Engineer: The target is a YmaF family protein from Eubacteriaceae, possibly just one domain of it. The site mixes oily side chains on strands with charged groups and polar loops, so how does a helical minibinder cover the former without stranding the latter?

The target sequence is MGKKNPIYCHNHYIQGKTTFNNEHYHTYHDKTVKMITTKNHHIHLIDSKTSKDDEHIHYIIHFTGPPIHCSKGHYHSYRGMVSFNDGHIHCYSGYTSIE

The starting binder is GLGLSKAERKLREAARIFRREMEELRERARKAVEEGDELEAIDAIMQVLSILITFTSKSYDKEAEKALEEWREVILEVLREMEDLYRRLFGSLN

Predicted complex (target, then binder):
Amino acid sequence: MGKKNPIYCHNHYIQGKTTFNNEHYHTYHDKTVKMITTKNHHIHLIDSKTSKDDEHIHYIIHFTGPPIHCSKGHYHSYRGMVSFNDGHIHCYSGYTSIE
Amino acid sequence: GLGLSKAERKLREAARIFRREMEELRERARKAVEEGDELEAIDAIMQVLSILITFTSKSYDKEAEKALEEWREVILEVLREMEDLYRRLFGSLN
């Protein structure tokens, strides 16, 4: 029986800074924590938190977009908002590392 | 008019940012579904859902609870729209 494993479990890295709001911004850097495979594509779960700035942090839970292929491999997009903490939010966007 | 407290200004600004970002993502999703662009539609829908999951699962203080109560109707409206768009994209209800 052909278990033609298309799959290699893998992760991507994220990094960036949030939008400036409430007189500060945060940074984040992390590795994806889970690959979720469907019939036609896969996505990754990000479960992270920002740097501590202005005496607080925010949380990020994010299901990335599907793979974007390029000559060097593939990457995923993400765009969202951090958790509502300390009375405010920030936005973030970016692309994962190419793997 | 009357001056707003610091907390009230922060909440109004957060609401403005939330509404703006959600509307931009919803418009991306609508356009992608209309054009039959499956990958773009999935991307936009997942980003909307990620925002909503982050808000509802990681907001632990009283300010967050108040904000979520104020935004509940919008959150529910967005969830209904994402479901509708997903079903239109995949034709799943026959």

Analyst: Every structure and outcome here is computed, and none is measured. At the start, the binder's first helix lies over target Met81, Phe84 and Ile89, with salt bridges to Arg79. Its second helix covers target Ile61 and Phe63.

Engineer: What happens with E21D, L25A, S50N and A67T?

Analyst: That mutant is expected to be a much weaker binder. The shorter Asp21 loses Glu21's salt bridge to target Arg79, and Thr67 leaves target Phe84. Asn50 adds a hydrogen bond to target His62, but the pose shifts. The starting design stays.

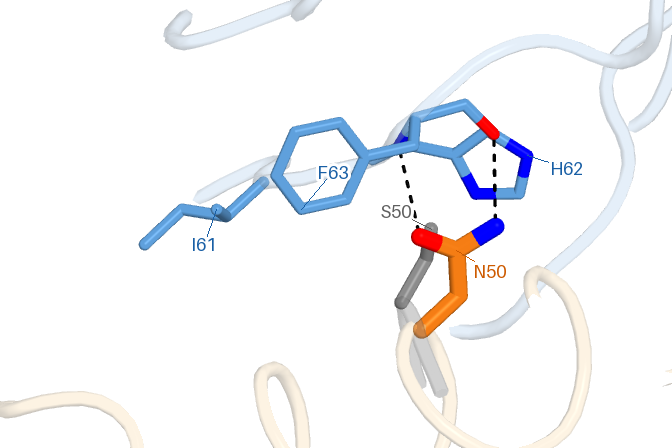
S50N beside target Ile61, His62 and Phe63, with the old side chain gray, the new one orange and target residues blue. Each close-up shows one of several predicted models, with close polar atoms joined by dashes; only those that persist from model to model count as bonds in the text.

Engineer: And I51R, I53A, T56S and E77I?

Analyst: Far less likely to bind, by the model, which cannot place it reliably. Binder Ile51 originally rests against target Gly80 and Met81, and Ile53 against Ile61 and Phe63. Putting a charge beside the methionine may be costly, though no change is isolated.

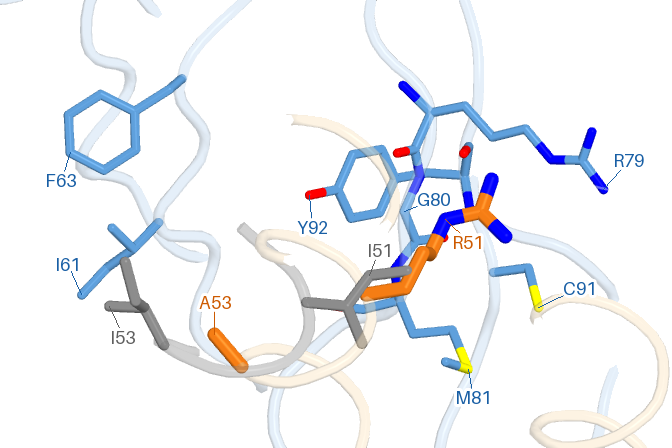
I53A and I51R laid onto the earlier pose, near target Ile61, Phe63, Gly80 and Met81.

Engineer: How about K10Y, L11W, M46V and K58M?

Analyst: A much weaker binder is expected, again without a trustworthy pose. All replace interface residues: binder Lys10 hydrogen-bonds to the target's Asp86 backbone, while Leu11, Met46 and Lys58 touch target Phe84, Phe63 and Tyr59 respectively. Bulky rings may not fit beside the Asp86 loop.

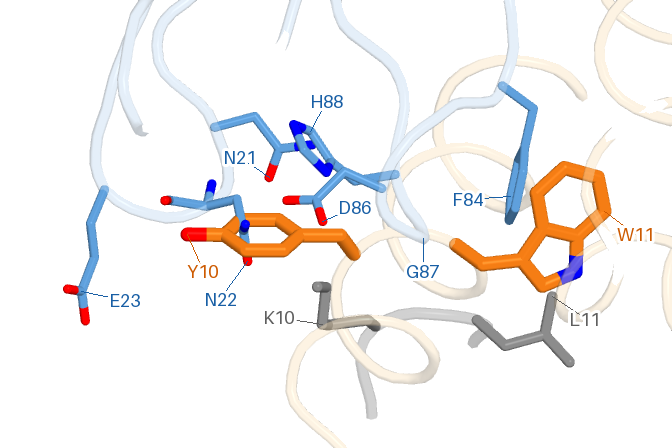
K10Y and L11W laid onto the earlier pose, near target Phe84, Asp86 and Gly87.

Engineer: What do E13L and I17H do?

Analyst: They make it less likely to bind, by the model. Binder Glu13 is peripheral, but Ile17 sits against target Ile89, which His17 only grazes. A polar ring is probably a poorer partner for that hydrocarbon.

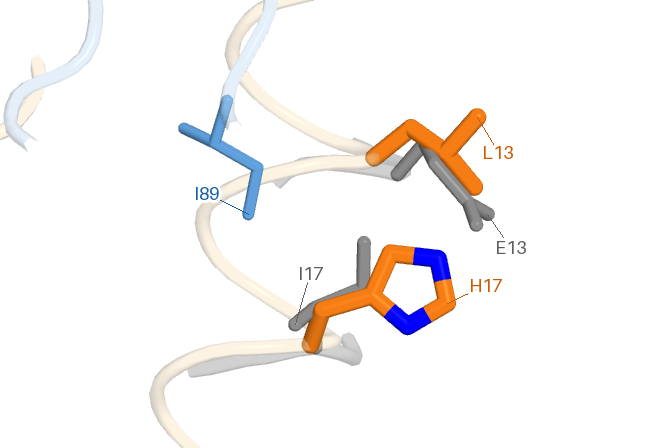
I17H and E13L near target Ile89, with the old binder laid onto the new pose.

Engineer: Take L39A, I53L, S59N and E63L.

Analyst: This mutant is expected to bind much more weakly. Ala39 hardly reaches target Pro66, Leu53 keeps target Ile61 but loses Phe63, and Leu63 drops a hydrogen bond to the target's Gly87 backbone. Asn59 meets target Tyr59, while binder Lys58 lets go of it.

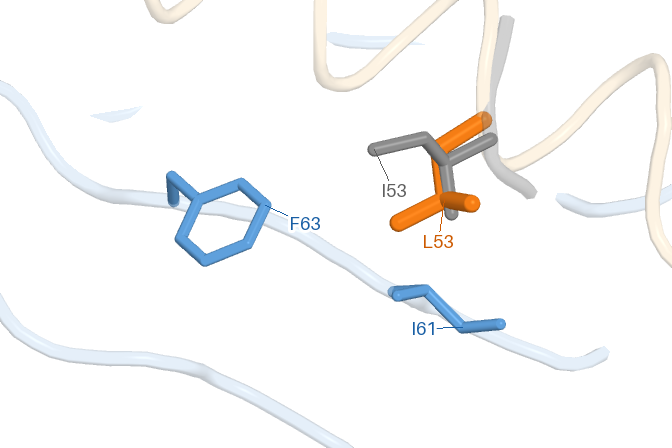
I53L beside target Ile61 and Phe63.

Engineer: What about M22H with E38L?

Analyst: The model makes it far less likely to bind. Binder Met22 and Glu38 merely brush target Met81 and Asn40. Those touches vanish, as does binder Ile42's contact with target His41, but such small losses don't explain the size of the drop.

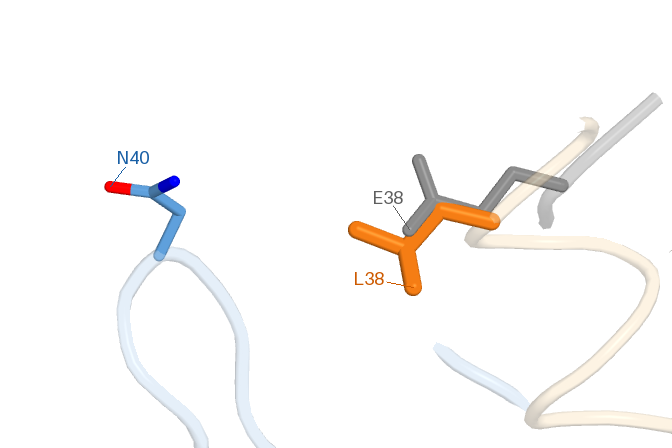
E38L near target Asn40.

Engineer: And G3L with D61E?

Analyst: That is expected to be a stronger binder, and it becomes the best design so far. Leu3 stays clear of the target. Asp61 only skims target Asp86, whereas Glu61 hydrogen-bonds to its backbone and touches Asn85. Binder Ala64 also meets target Phe84. Glutamate's extra reach is a plausible cause, though it isn't tested alone.

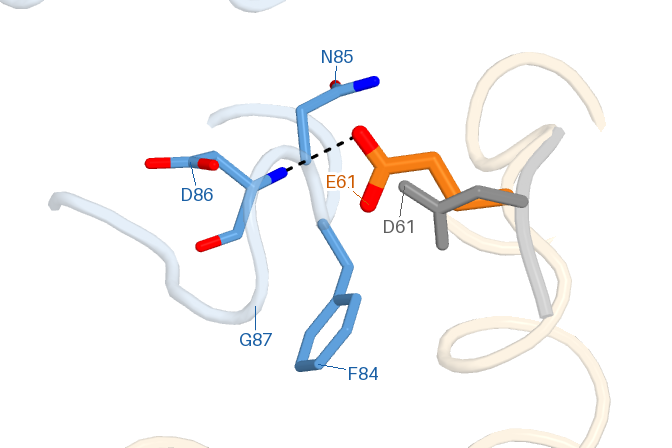
D61E beside target Phe84, Asn85, Asp86 and Gly87.

Engineer: On that background, what about K10D, S57K, S59K and Y60L?

Analyst: It is expected to be much weaker. Asp10 trades Lys10's hydrogen bond to the target's Asp86 backbone for one to Asn22, and Lys59 loses Ser59's bond to the target's Phe84 backbone. Binder Glu61 now sits near the like charge of Asp86. New contacts from Lys57 and Leu60 apparently don't compensate.

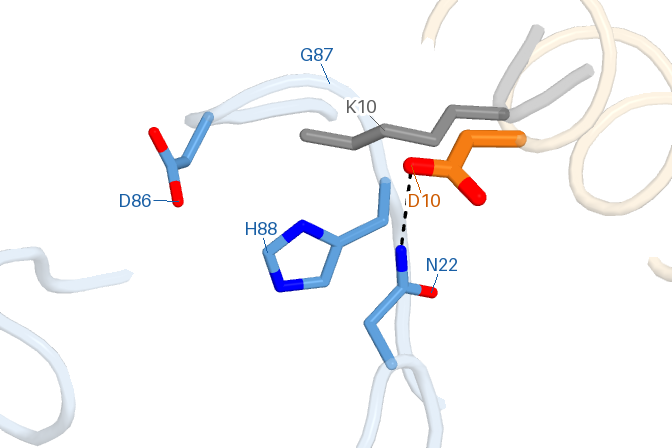
K10D near target Asn22, Asp86, Gly87 and His88.

Engineer: How do K10A, M46A, T54S and K58I fare?

Analyst: The mutant is far less likely to bind, by the model, and its placement is uncertain. The alanines remove the side chains that reach target Asp86, Ile43 and Phe63. Ser54 keeps a hydroxyl but lacks the methyl that may help Thr54 fit against target Val82 and Ser83.

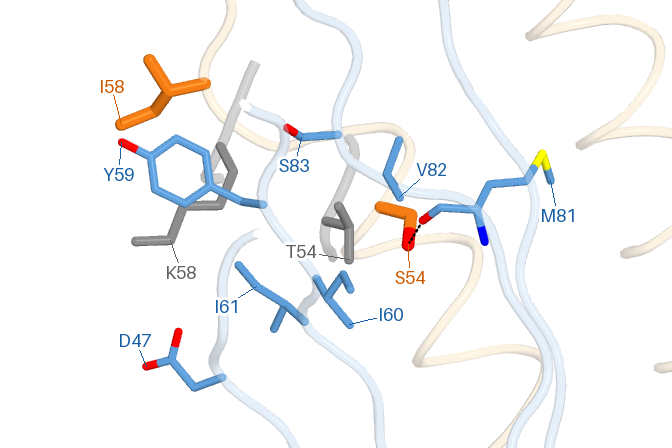
T54S and K58I near target Tyr59, Ile61, Val82 and Ser83.

Engineer: What of E13Q, A14V, S59A and E61M?

Analyst: Expect a much weaker binder. Ala59 and Met61 lose the hydrogen bonds to the backbone of target Phe84 and Asp86. Val14 still touches target Phe84 and Ile89, but binder Lys10 and Ile17 lose contacts, perhaps because valine props their helix away.

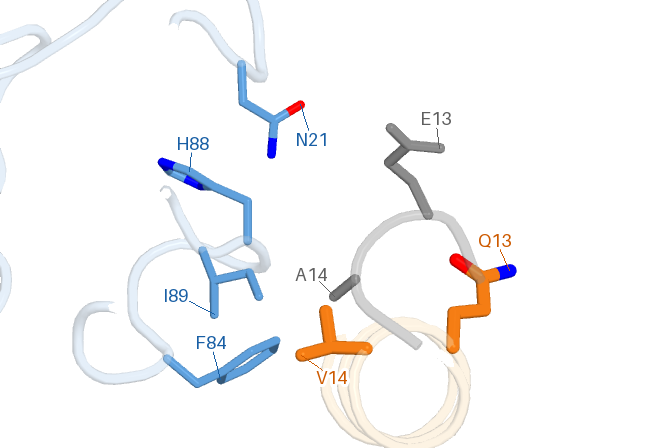
A14V and E13Q near target Asn21, Phe84, His88 and Ile89.

Engineer: Consider I17L, E21R, I42T and Q47E.

Analyst: By the model, binding is less likely. Arg21 turns a salt bridge with target Arg79 into a meeting of positive charges, although Glu47 forms a new bridge there. Leu17 keeps hold of target Ile89, while Thr42 mostly withdraws from target His41.

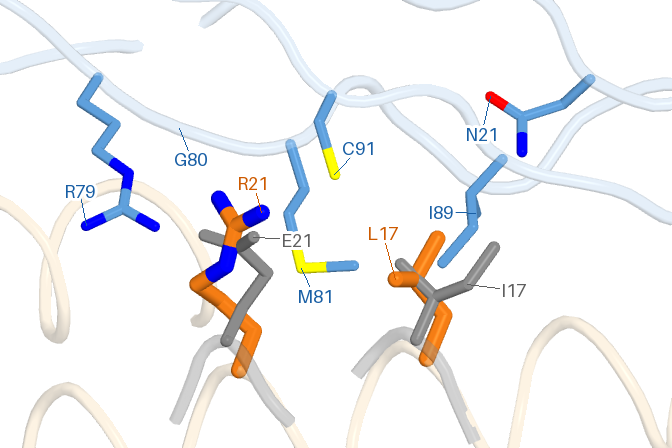
E21R and I17L near target Arg79, Met81, Ile89 and Cys91.

Engineer: And M46E with I51F?

Analyst: The pair is expected to give a far weaker binder, with no dependable pose. Glu46 would put a charge against oily target Ile43 and Phe63, and Phe51 may crowd target Gly80 and Met81. Either could be responsible.

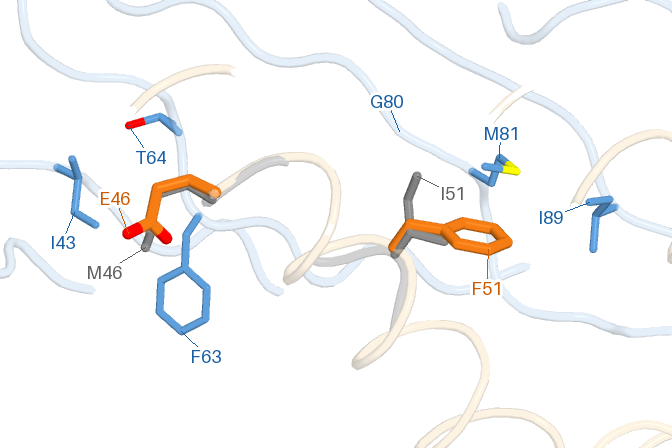
I51F and M46E near target Ile43, Phe63, Gly80 and Met81.

Engineer: What comes of L11K and I53A?

Analyst: That mutant is less likely to bind, by the model. Lys11 gives up leucine's nonpolar contact with target Phe84 and only grazes Gly87. Ala53 still touches target Ile61 but no longer reaches Phe63.

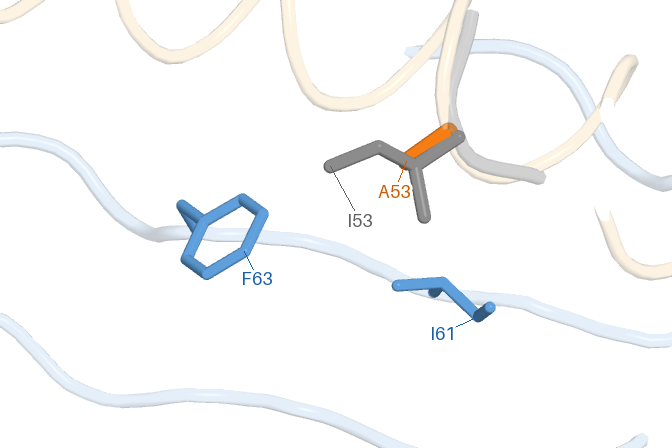
I53A beside target Ile61 and Phe63.

Engineer: How about G36D, I53A, S57G and L76P?

Analyst: It is expected to be a much stronger binder and is now the best design so far. Ala53 again keeps only target Ile61, and Asp36, Gly57 and Pro76 make no lasting target contact. However, binder Leu49, Tyr60 and Ala64 now meet target Phe63. The third helix lies on a new patch, with binder Glu61 bridging to target Lys34 and Glu69 hydrogen-bonding to target Thr38 and Asn40.

Engineer: Which change does that?

Analyst: None is isolated. Glycine and proline may let the backbone rearrange, and alanine may make room. Since I53A appears here too, L11K looks the likelier liability in the previous mutant.

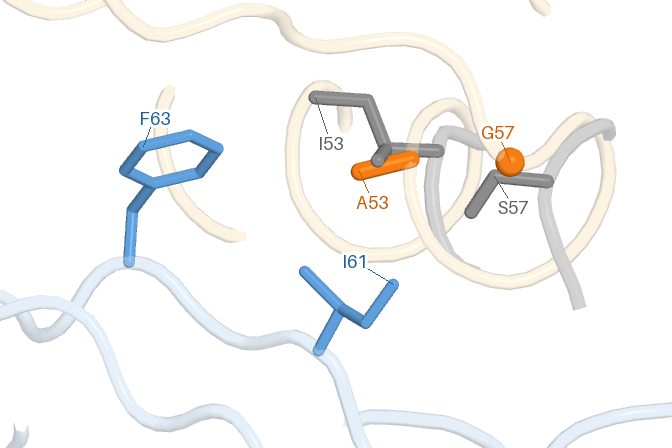
I53A and S57G near target Ile61 and Phe63.

Engineer: From there, what about K10A, F18M, M46A and E69K?

Analyst: The model rates it far less likely to bind. Ala10 loses the salt bridge Lys10 now makes with target Asp86, and Lys69 loses the hydrogen bonds to target Thr38 and Asn40. Ala46 retains only target Phe63. Met18 still touches target Met81, but the pose moves.

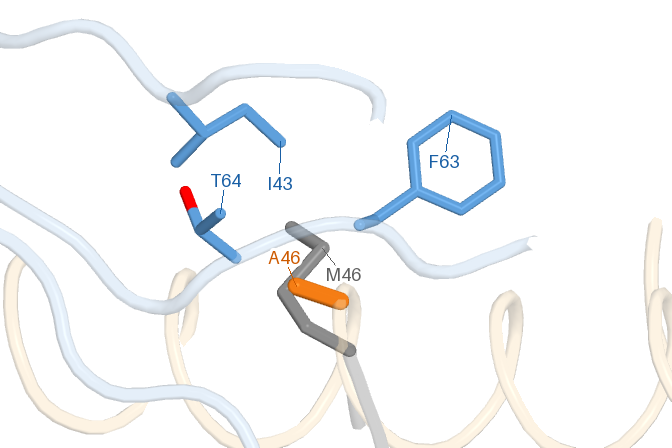
M46A near target Ile43, Phe63 and Thr64.

Engineer: And K10R with M46L?

Analyst: It is expected to bind about as well, so the best design so far stands. Arg10 preserves the salt bridge and backbone hydrogen bond with target Asp86, and Leu46 still covers target Ile43 and Phe63. Keeping the charge at one position and an oily chain at the other seems sufficient.

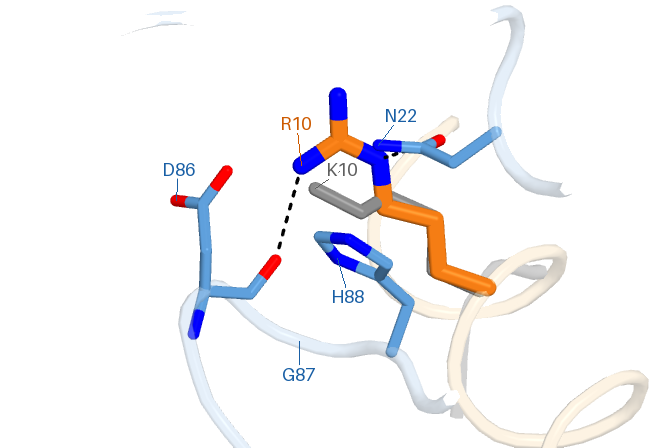
K10R near target Asn22, Asp86, Gly87 and His88.

Engineer: What do Q47E and E63V do?

Analyst: They leave it about as likely to bind, by the model, and aren't kept. Glu47 has more contact with target Arg79 than Gln47 does, but forms no salt bridge this time. Binder position 63 is now off the interface with either residue.

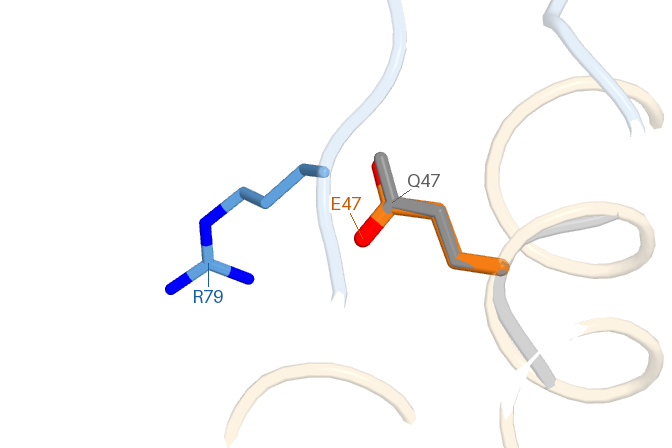
Q47E beside target Arg79.

Engineer: Take I51L, A53S, Y60T and E69M.

Analyst: A much weaker binder is expected. Leu51 leaves target Met81, Thr60 leaves target Phe63, and Met69 loses the hydrogen bonds to target Thr38 and Asn40. Ser53 gains bonds to the target backbone, but in a shifted pose where binder Lys10 no longer bridges to target Asp86.

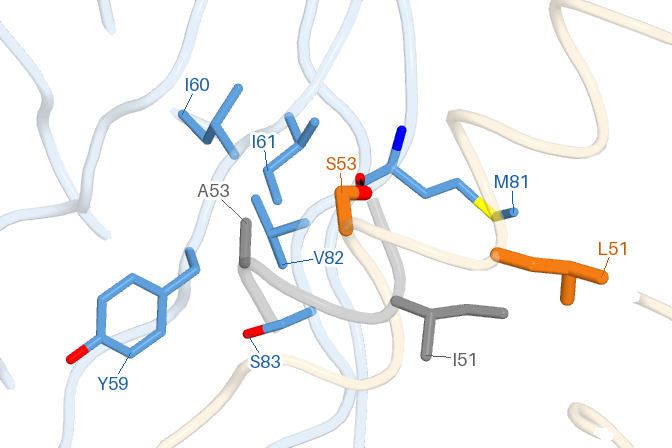
A53S and I51L near target Ile60, Ile61, Met81 and Ser83, with the old binder laid onto the new pose.

Engineer: And K10Q with A64E?

Analyst: Less likely to bind, by the model. Neutral Gln10 loses the salt bridge to target Asp86, and Glu64 abandons target Phe63, plausibly because a carboxylate suits that ring poorly. The pose shifts, and binder Glu21 loses its bridge to target Arg79.

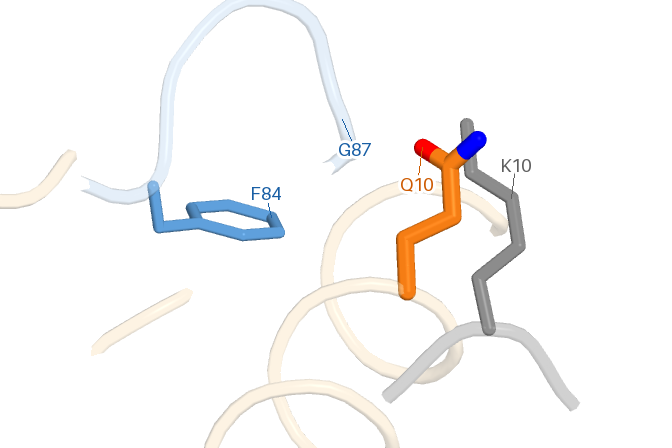
K10Q near target Phe84 and Gly87, with the old binder laid onto the new pose.

Engineer: Which design is best overall?

Analyst: The one carrying G3L, G36D, I53A, S57G, D61E and L76P. It is expected to be a much stronger binder than the start, with a confidently predicted interface.

Its sequence is GLLLSKAERKLREAARIFRREMEELRERARKAVEEDDELEAIDAIMQVLSILATFTGKSYEKEAEKALEEWREVIPEVLREMEDLYRRLFGSLN

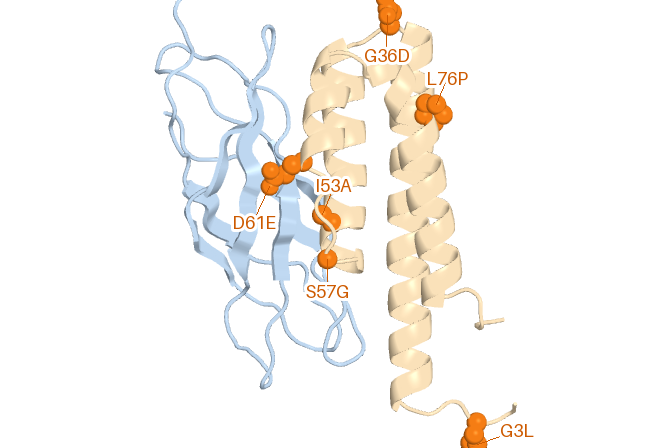
The whole final complex, with the target pale blue, the binder pale orange and side chains that differ from the start as orange spheres.

Engineer: So what does this target want?

Analyst: The predictions favor nonpolar cover for target Met81, Phe84 and Ile89, from binder Leu11, Ala14, Ile17, Phe18, Ile51 and Phe55. Around target Phe63 they favor methionine or leucine at binder position 46, with Leu49, Tyr60 and a small Ala64. Binder Ser50 and Thr54 supply hydrogen bonds to the target's strand backbone.

At the rim, they favor lysine or arginine at binder position 10 for target Asp86, Glu21 and Glu24 for target Arg79, Glu61 for target Lys34, and Glu69 for target Thr38 and Asn40. They argue against charged or polar groups on the oily patches, removing or reversing the rim charges, and reshaping Ile51. Because the changes come in groups, these preferences remain inferences.